Nanobody design review: binder changes against the CYTH domain-containing protein from Verrucomicrobiales

The target is a CYTH domain-containing protein from Verrucomicrobiales, possibly one domain of a longer chain, and the binder is a nanobody. Residues in both chains are numbered sequentially along the sequences shown, so the binder numbers do not follow an antibody numbering scheme.

Target sequence: MPSSLPPLQLRFFCEEPFKGFARIEGIATIEETGVTFEYAMTGSVGTTPKGSVRKHLSFDDIASIELRKHWLSASRFRFRAKSLKAIDSYPTTDPSVFEIEVAQESRTDKPAFAQALRAAFERHLASSSASIMS
Starting nanobody: QVQLQESGGGLVQPGGSLRLSCAASGRISSINLMSWFRQAPGKEREFVAVAWRGDGATFYADSVQGRFTVSRDDAKNTVYLQMNSLKPEDTAVYYCAITARLLGGKSDLYWGQGTQVTVSS

Predicted complex (target, then binder):
Amino acid sequence: MPSSLPPLQLRFFCEEPFKGFARIEGIATIEETGVTFEYAMTGSVGTTPKGSVRKHLSFDDIASIELRKHWLSASRFRFRAKSLKAIDSYPTTDPSVFEIEVAQESRTDKPAFAQALRAAFERHLASSSASIMS
Amino acid sequence: QVQLQESGGGLVQPGGSLRLSCAASGRISSINLMSWFRQAPGKEREFVAVAWRGDGATFYADSVQGRFTVSRDDAKNTVYLQMNSLKPEDTAVYYCAITARLLGGKSDLYWGQGTQVTVSS
Repeated sequence: MPSSLPPLQLRFFCEEPFKGFARIEGIATIEETGVTFEYAMTGSVGTTPKGSVRKHLSFDDIASIELRKHWLSASRFRFRAKSLKAIDSYPTTDPSVFEIEVAQESRTDKPAFAQALRAAFERHLASSSASIMS
Repeated sequence: QVQLQESGGGLVQPGGSLRLSCAASGRISSINLMSWFRQAPGKEREFVAVAWRGDGATFYADSVQGRFTVSRDDAKNTVYLQMNSLKPEDTAVYYCAITARLLGGKSDLYWGQGTQVTVSS
């Protein structure tokens, strides 16, 4: 029998906010209510809870999710927020979009992560429509 | 567009303290992160500390954890670095770096000119 999968995770990095002088590295975890990002700066104190930032982006705050592929660089997931405030403390370049780059270690996990993320977001959207109709 | 003014560097003995400041000015709508980097002679620029806007956390390089404290005053668009228990290895030019959103909506990373910190007996 196939075993159930643990919550899907993707290793990611962000270089754009620092133009390559430093990078943010972390793990994105798909959860029922949204995506949890846990990350730290490269060269900071480890990846322990004391040295990391943990942010939860609720699906209620996401307008759209896009996977962009690059011929010269890592694929990127783009989380467009419904409001600037929703991601105001995130490491963004575009104030309305939080973008993560797929780490080399997670390249083989990318297709399953993308499918699971789309499914979770679509389930959320369907649930929200049913709630409004009640 | 954005000007960063660093101050507070200087010469100090090992075990001493310094407090760096960096004030941002220009047509800024908001500042997301405020950070410090440093570059010692013959080395690449390295991360020191960052403070995120809002309820965000602070992060420190392992070499400065417990000795340095980053803080920010968003009313003044200013980031500070309190440096305690300074060691000769902390000798470097210290740069502030911020991610700022301009009034025209563009967001980018901006660097200061740097301030020298020298720790020697």

Every structure, contact and ranking described here was computed by a structure prediction model; none has been tested in the laboratory.

The first variant carried R53K, in CDR2. In the starting design, the binder's Arg53 packed against the target's Asp88 and formed a salt bridge with it. The variant ranked about level with the starting design, which stayed the running best with Arg53 in place. Lys53 made only light contact with the target's Asp88 and Ser89. Elsewhere, binder Phe47 lost its packing on Ser44, Trp52 on Pro91 and Asp62 on Val45. Lysine keeps the positive charge facing Asp88, which may be why predicted affinity held roughly steady.

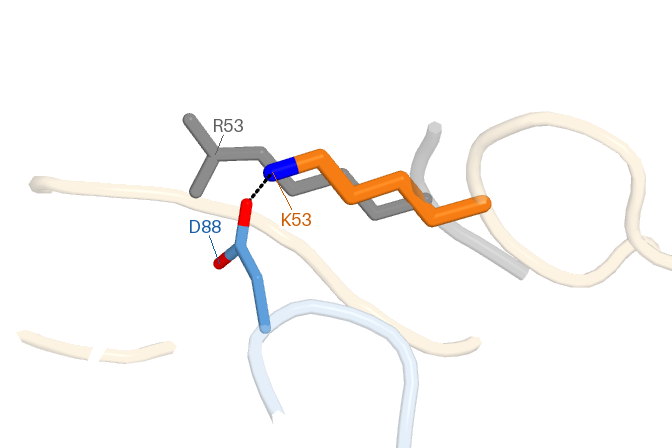
Close-up of R53K near the target's Asp88, with the old side chain in gray, the new one in orange and the target in blue. In every panel, a dashed line is a polar contact in that particular model; the text follows the consensus of the predictions, so the two can differ.

The next variant changed the same CDR2 residue to serine, R53S, again replacing the arginine that packed on and formed a salt bridge with the target's Asp88. It ranked worse, and Arg53 was kept. The model gave no reliable placement for Ser53, so its contacts cannot be read. A likely reason for the fall in predicted affinity is that serine is short and uncharged, with nothing to pair with the aspartate.

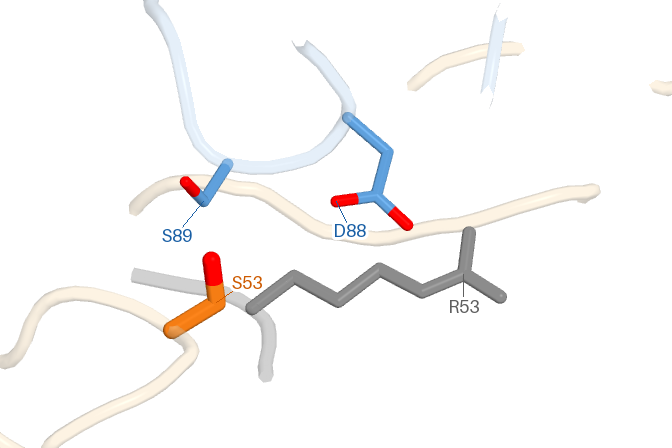
Close-up of R53S near the target's Asp88 and Ser89.

Then came N32D/S107T, one change in CDR1 and one in CDR3. The side chain of the binder's Asn32 had hydrogen-bonded to the backbone of the target's Tyr90. The side chain of Ser107 had hydrogen-bonded to the backbone of Thr93, and the residue also packed on Thr93. This variant ranked worse, and neither change was carried forward. Neither new residue was placed with confidence. Asp32 would add a negative charge close to the target's Asp88, which may have hurt, but the two changes were made together and their effects cannot be separated.

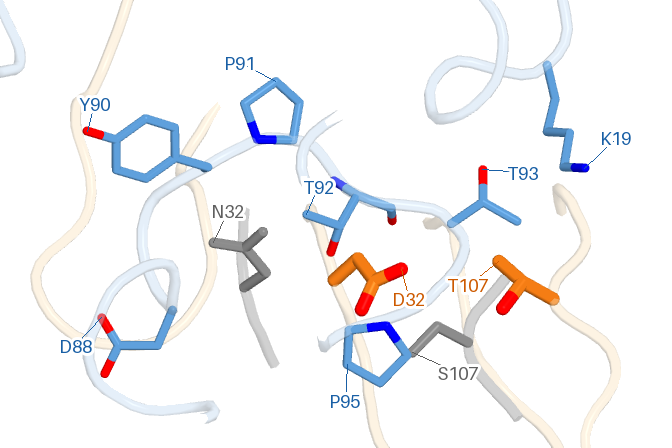
Close-up of N32D and S107T, with target residues including Asp88, Tyr90, Thr92 and Thr93.

N32L/R53G/L109M touched three loops at once. Asn32 and Arg53 still had the Tyr90 and Asp88 contacts already described, while Leu109, in CDR3, packed on the target's Phe18 and Lys19. The variant ranked worse, and the starting design remained the running best. None of the three new side chains had a dependable position. Leucine and glycine offer no polar side chain to replace those of Asn32 and Arg53, which is a plausible cause; the part played by Met109 is unknown.

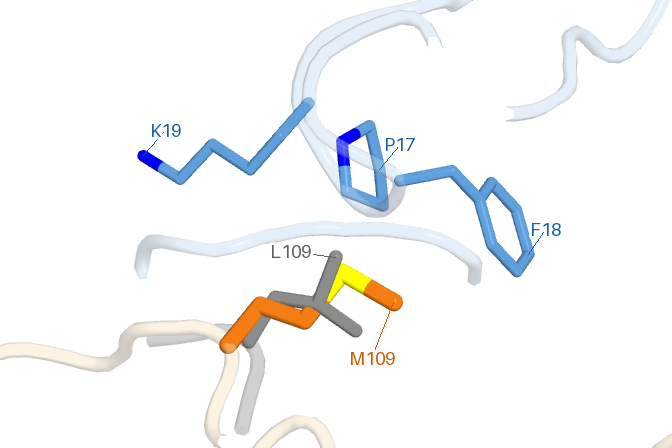
Close-up of L109M near the target's Pro17, Phe18 and Lys19.

F59M was a single change in CDR2. Phe59 had packed on the target's Ala40, Met41, Ser52 and Val53. The variant ranked better and became the running best, so Met59 was carried forward. Met59 packed on Ala40 and Met41 only, and the whole pose shifted. Asn32 gained packing on Ser89, while Phe47 lost Ser44, Arg53 lost its packing on Asp88, and Asp62 lost Val45. On balance contacts were lost, so they do not explain the predicted gain.

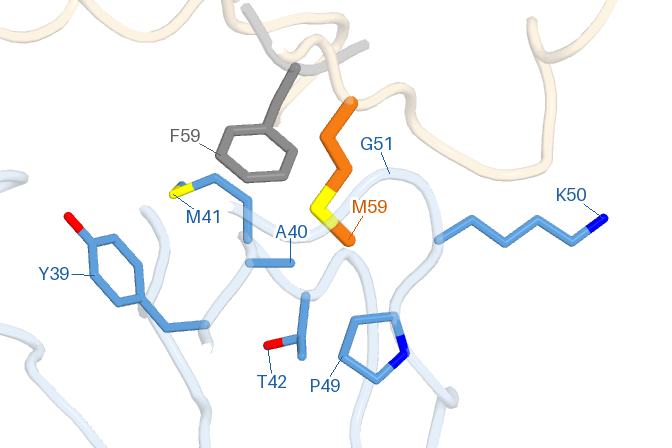
Close-up of F59M beside target residues including Tyr39, Ala40 and Met41.

N32T/T99N was built on that new background. Asn32 now packed on the target's Ser89 as well as hydrogen-bonding through its side chain to the backbone of Tyr90. Thr99, in CDR3, made only slight contact with Pro17. The variant ranked far worse, and both original residues were kept. With neither new side chain placed reliably, the contacts offer no explanation for so large a drop.

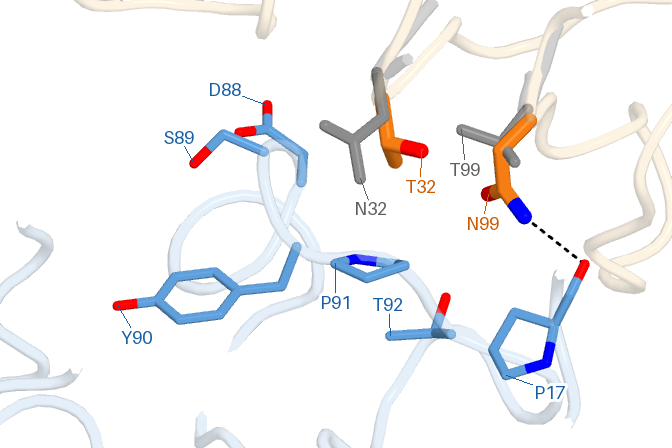
Close-up of N32T and T99N, with target residues including Pro17, Ser89 and Tyr90.

N32I/A57Y/S107N combined changes in CDR1, CDR2 and CDR3. Asn32 had the same Ser89 and Tyr90 contacts. Ala57 lightly touched the target's Gly51, Ser52 and Val53, and Ser107 lightly touched Thr92, Thr93 and Pro95. Predicted affinity fell steeply: the variant ranked far worse, and nothing was carried forward. No new residue had a trustworthy pose. Tyrosine is much larger than the alanine it replaced, so crowding at position 57 is one possibility, though any of the three changes could be responsible.

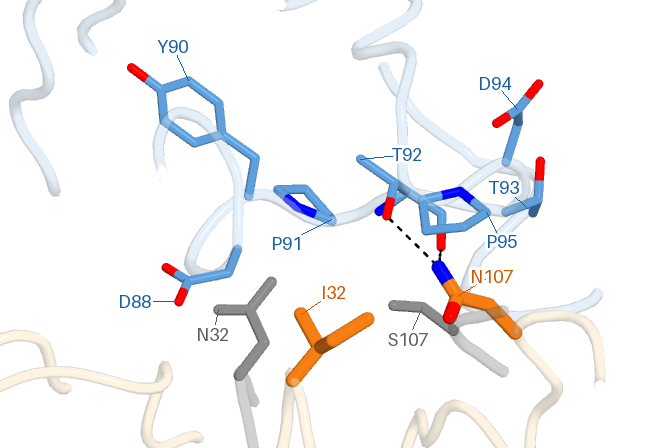
Close-up of N32I and S107N, with target residues including Tyr90, Thr92, Thr93 and Pro95.

M59F/T99D paired a return to the starting residue at position 59 with a new CDR3 change. Met59 packed on the target's Ala40 and Met41, and Thr99 grazed Pro17. The variant ranked worse, leaving Met59 and Thr99 in the running best. Neither replacement was placed with confidence. The result agrees with the earlier single change, in which methionine outranked phenylalanine at position 59, but how much Asp99 added is unknown.

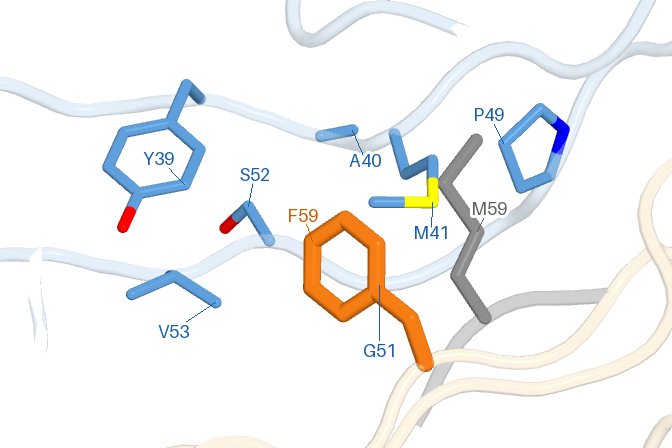
Close-up of M59F beside target residues including Tyr39, Ala40, Met41 and Val53.

N32T/W52H/T99N brought back the earlier Thr32 and Asn99 pair and added a change at position 52, in CDR2. There, Trp52 packed on the target's Ile24, Tyr39 and Val53. Asn32 still contacted Ser89 and Tyr90, and Thr99 still touched Pro17 lightly. This variant ranked better and became the running best, carrying all three changes forward. His52 hydrogen-bonded to Tyr39, and the side chain of Asn99 hydrogen-bonded to the backbone of Pro17, while Thr32 made light contact with Asp88 and Tyr90. Leu33 also gained packing on Pro91, Arg53 on Asp88 and Ala57 on Val53. Because the same pair without W52H had ranked far worse, His52 appears to have made the difference in this setting, perhaps by offering a polar group to Tyr39.

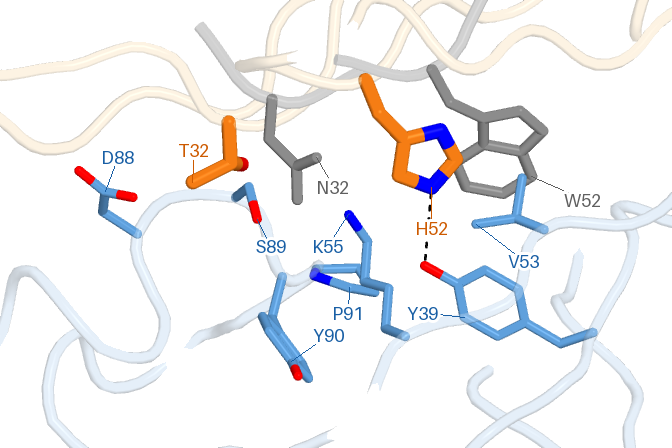
Close-up of N32T and W52H, with target residues including Tyr39, Val53, Asp88 and Tyr90.

L33R/H52T/R101Y changed one residue in each CDR. Leu33 packed on the target's Phe18 and Pro91, His52 hydrogen-bonded to Tyr39, and Arg101 packed on Pro95. The variant ranked far worse, and all three residues were retained. The model was unsure where any of the replacements sat. A charged arginine in place of leucine is probably a poor match for Phe18 and Pro91, although the other two changes may also have contributed.

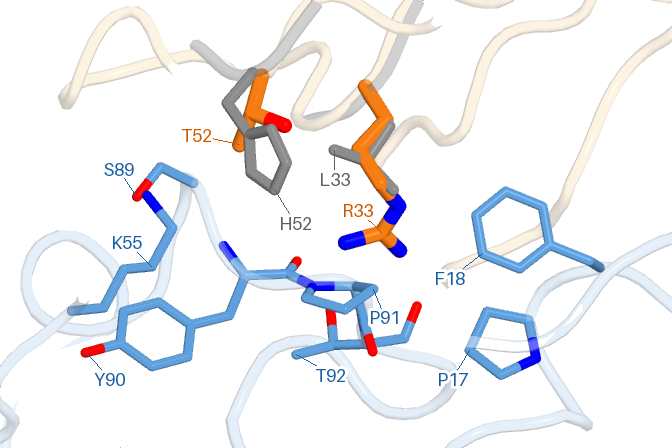
Close-up of L33R and H52T, with the variant laid onto the earlier design's pose, near target residues including Phe18, Tyr90 and Pro91.

T32P was a single change in CDR1, at a threonine that only lightly touched the target's Asp88 and Tyr90. It ranked far worse, and Thr32 stayed. Yet Pro32 packed on Ser89 and Tyr90, and Arg101 gained packing on Asp88 and a side-chain hydrogen bond to the backbone of Ile87. The added contacts therefore do not account for the loss. Proline's rigidity may have disturbed the loop, but that is only an inference.

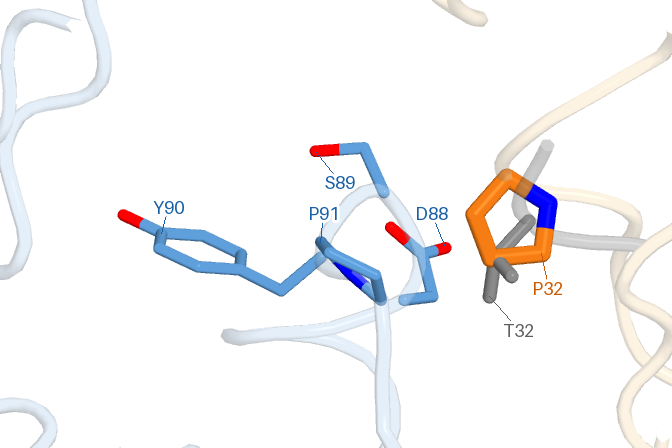
Close-up of T32P near the target's Asp88, Ser89, Tyr90 and Pro91.

A57V/M59W/R101W put a larger side chain at two CDR2 positions and a bulky aromatic one in CDR3. Ala57 packed on the target's Val53, Met59 on Tyr39, Ala40, Met41 and Val53, and Arg101 on Pro95. The variant ranked far worse, so the running best was unchanged. None of the new side chains settled into a reliable position. Tryptophan is bulkier than methionine and may not fit at position 59, but the three effects cannot be told apart.

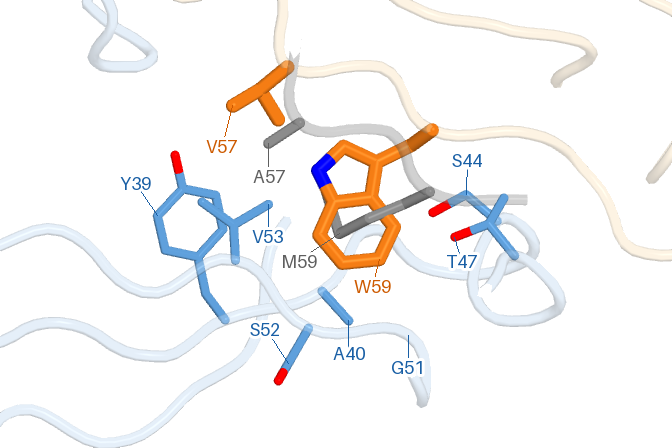
Close-up of A57V and M59W, with target residues including Tyr39, Ala40, Gly51 and Val53.

T32D/L33Y/S107F altered two neighbors in CDR1 and one residue in CDR3. Thr32 made light contact with the target's Asp88 and Tyr90, Leu33 packed on Phe18 and Pro91, and Ser107 packed on Thr93. Ranking far worse, the variant was set aside with all its changes. No new contact could be read with confidence. Asp32 would again place a negative charge near Asp88, a plausible part of the problem, but not one isolated here.

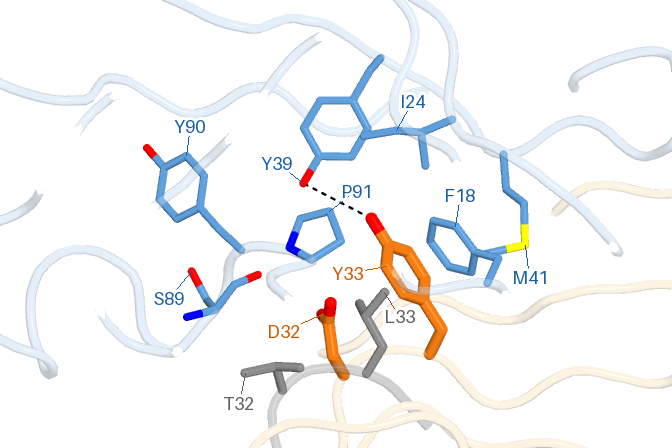
Close-up of T32D and L33Y, with target residues including Phe18, Ser89, Tyr90 and Pro91.

T32V/R101G/S107N returned to the same stretch of CDR1 and to two CDR3 positions. Thr32 was in light contact with the target's Asp88 and Tyr90, Arg101 packed on Pro95, and Ser107 packed on Thr93. The variant ranked far worse, and the running best stood. Val32 packed on Ser89 and Tyr90. Asn107 packed on Thr92 and Thr93, hydrogen-bonded to Thr92 and, through its side chain, to that residue's backbone, and made a backbone-to-backbone hydrogen bond with Thr93. Gly101 held no steady contact. Losing the Arg101 side chain may have mattered, but the extra contacts at the other two positions leave the size of the drop unexplained.

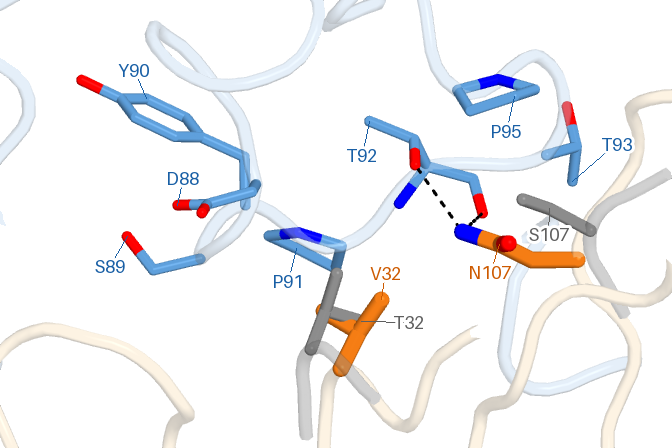
Close-up of T32V and S107N, with target residues including Ser89, Tyr90, Thr92 and Thr93.

S35M/D55P combined a CDR1 change with one in CDR2. Ser35 only brushed the target's Phe18, and Asp55 had no steady contact. The variant ranked far better and became the running best, with both changes carried forward. Met35 packed on Phe18, Pro55 lightly touched Asp88, and the pose shifted. Thr32 gained packing on Thr92, Leu33 gained Pro17, and the side chain of Arg53 hydrogen-bonded to the backbone of Leu84. In exchange, Arg45 lost Phe21, His52 lost its hydrogen bond to Tyr39, and Ala57 lost Val53. The larger nonpolar surface of Met35 against Phe18 probably helped, but the share owed to each change is unknown.

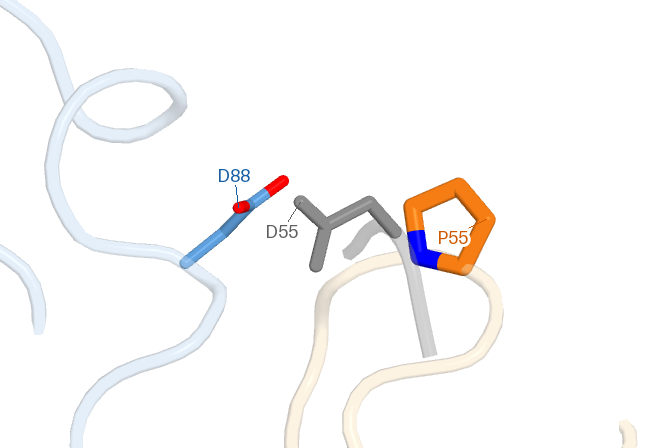
Close-up of D55P near the target's Asp88, with the old binder laid onto the new pose.

R53N/N99D changed one residue in CDR2 and one in CDR3. In the shifted pose, Arg53 packed on the target's Asp88 and Pro95, its side chain hydrogen-bonded to the backbones of Leu84 and Pro95, and its own backbone hydrogen-bonded to that of Asp88. Asn99 hydrogen-bonded to Thr93 and, through its side chain, to the backbone of Pro17. The variant ranked far worse, and Arg53 and Asn99 were kept. Neither replacement was placed reliably. Asparagine is shorter than arginine and lacks its positive charge, a likely cause, though Asp99 may have contributed.

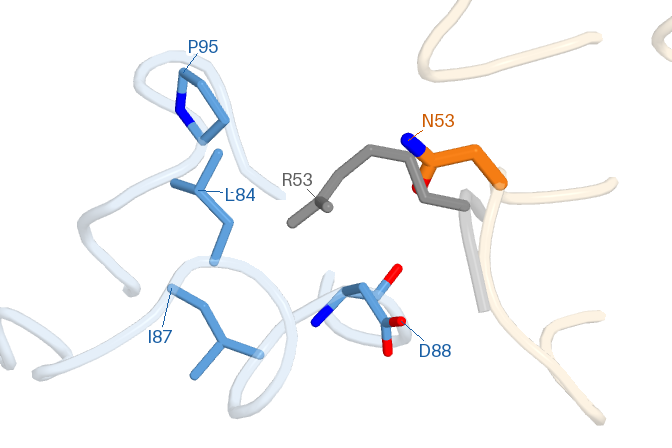
Close-up of R53N near the target's Leu84, Ile87, Asp88 and Pro95.

The overall best design was therefore the one reached with S35M/D55P. It differs from the starting nanobody by N32T, S35M, W52H, D55P, F59M and T99N, and it ranked far better than that starting point, with a confidently predicted interface.

Final nanobody: QVQLQESGGGLVQPGGSLRLSCAASGRISSITLMMWFRQAPGKEREFVAVAHRGPGATMYADSVQGRFTVSRDDAKNTVYLQMNSLKPEDTAVYYCAINARLLGGKSDLYWGQGTQVTVSS

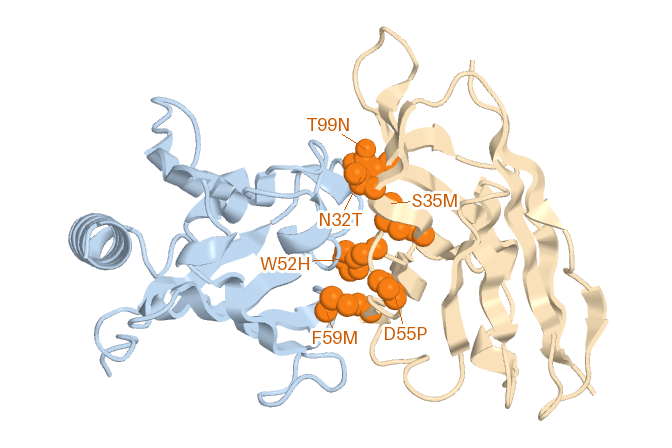
The whole final complex, with the target in pale blue, the binder in pale orange and the side chains that differ from the start as orange spheres.

The predictions favor a binder that meets this target with a nonpolar core and a few well-placed polar groups around it. In the core, binder Leu33 packs on Pro17, Phe18 and Pro91, Met35 on Phe18, and Leu109 on Lys19 and Phe21. Framework residues Phe37, Phe47 and Trp111 cover Phe21, Ala22 and Met41. Position 33 should stay nonpolar: arginine and tyrosine there both appeared in variants that ranked far worse, though always with other changes.

Position 53 needs a long, positively charged side chain. Lysine roughly held its rank, serine alone lowered it, and glycine and asparagine appeared only in losing combinations. Position 59 favors flexible, nonpolar methionine, which outranked phenylalanine in a direct comparison; tryptophan was tried only alongside other changes. At position 52, histidine is favored in the company of Thr32 and Asn99. It packs on Ser89, Tyr90 and Pro91 in the final pose, so its value does not rest on the earlier hydrogen bond to Tyr39.

Small polar residues suit the edges. Thr32 and Asn99 hydrogen-bond to target backbone at Thr92 and Pro17, and Asn99 also reaches Thr93. Proline at position 32 is the clearest thing to avoid, since it ranked far worse on its own. Aspartate is a poor bet at positions 32 and 99, although it was never tested alone at either. Larger residues at position 57, and every replacement tried for Arg101 or Ser107, also came only in losing combinations, so keeping Ala57, Arg101 and Ser107 is the cautious choice rather than a proven need.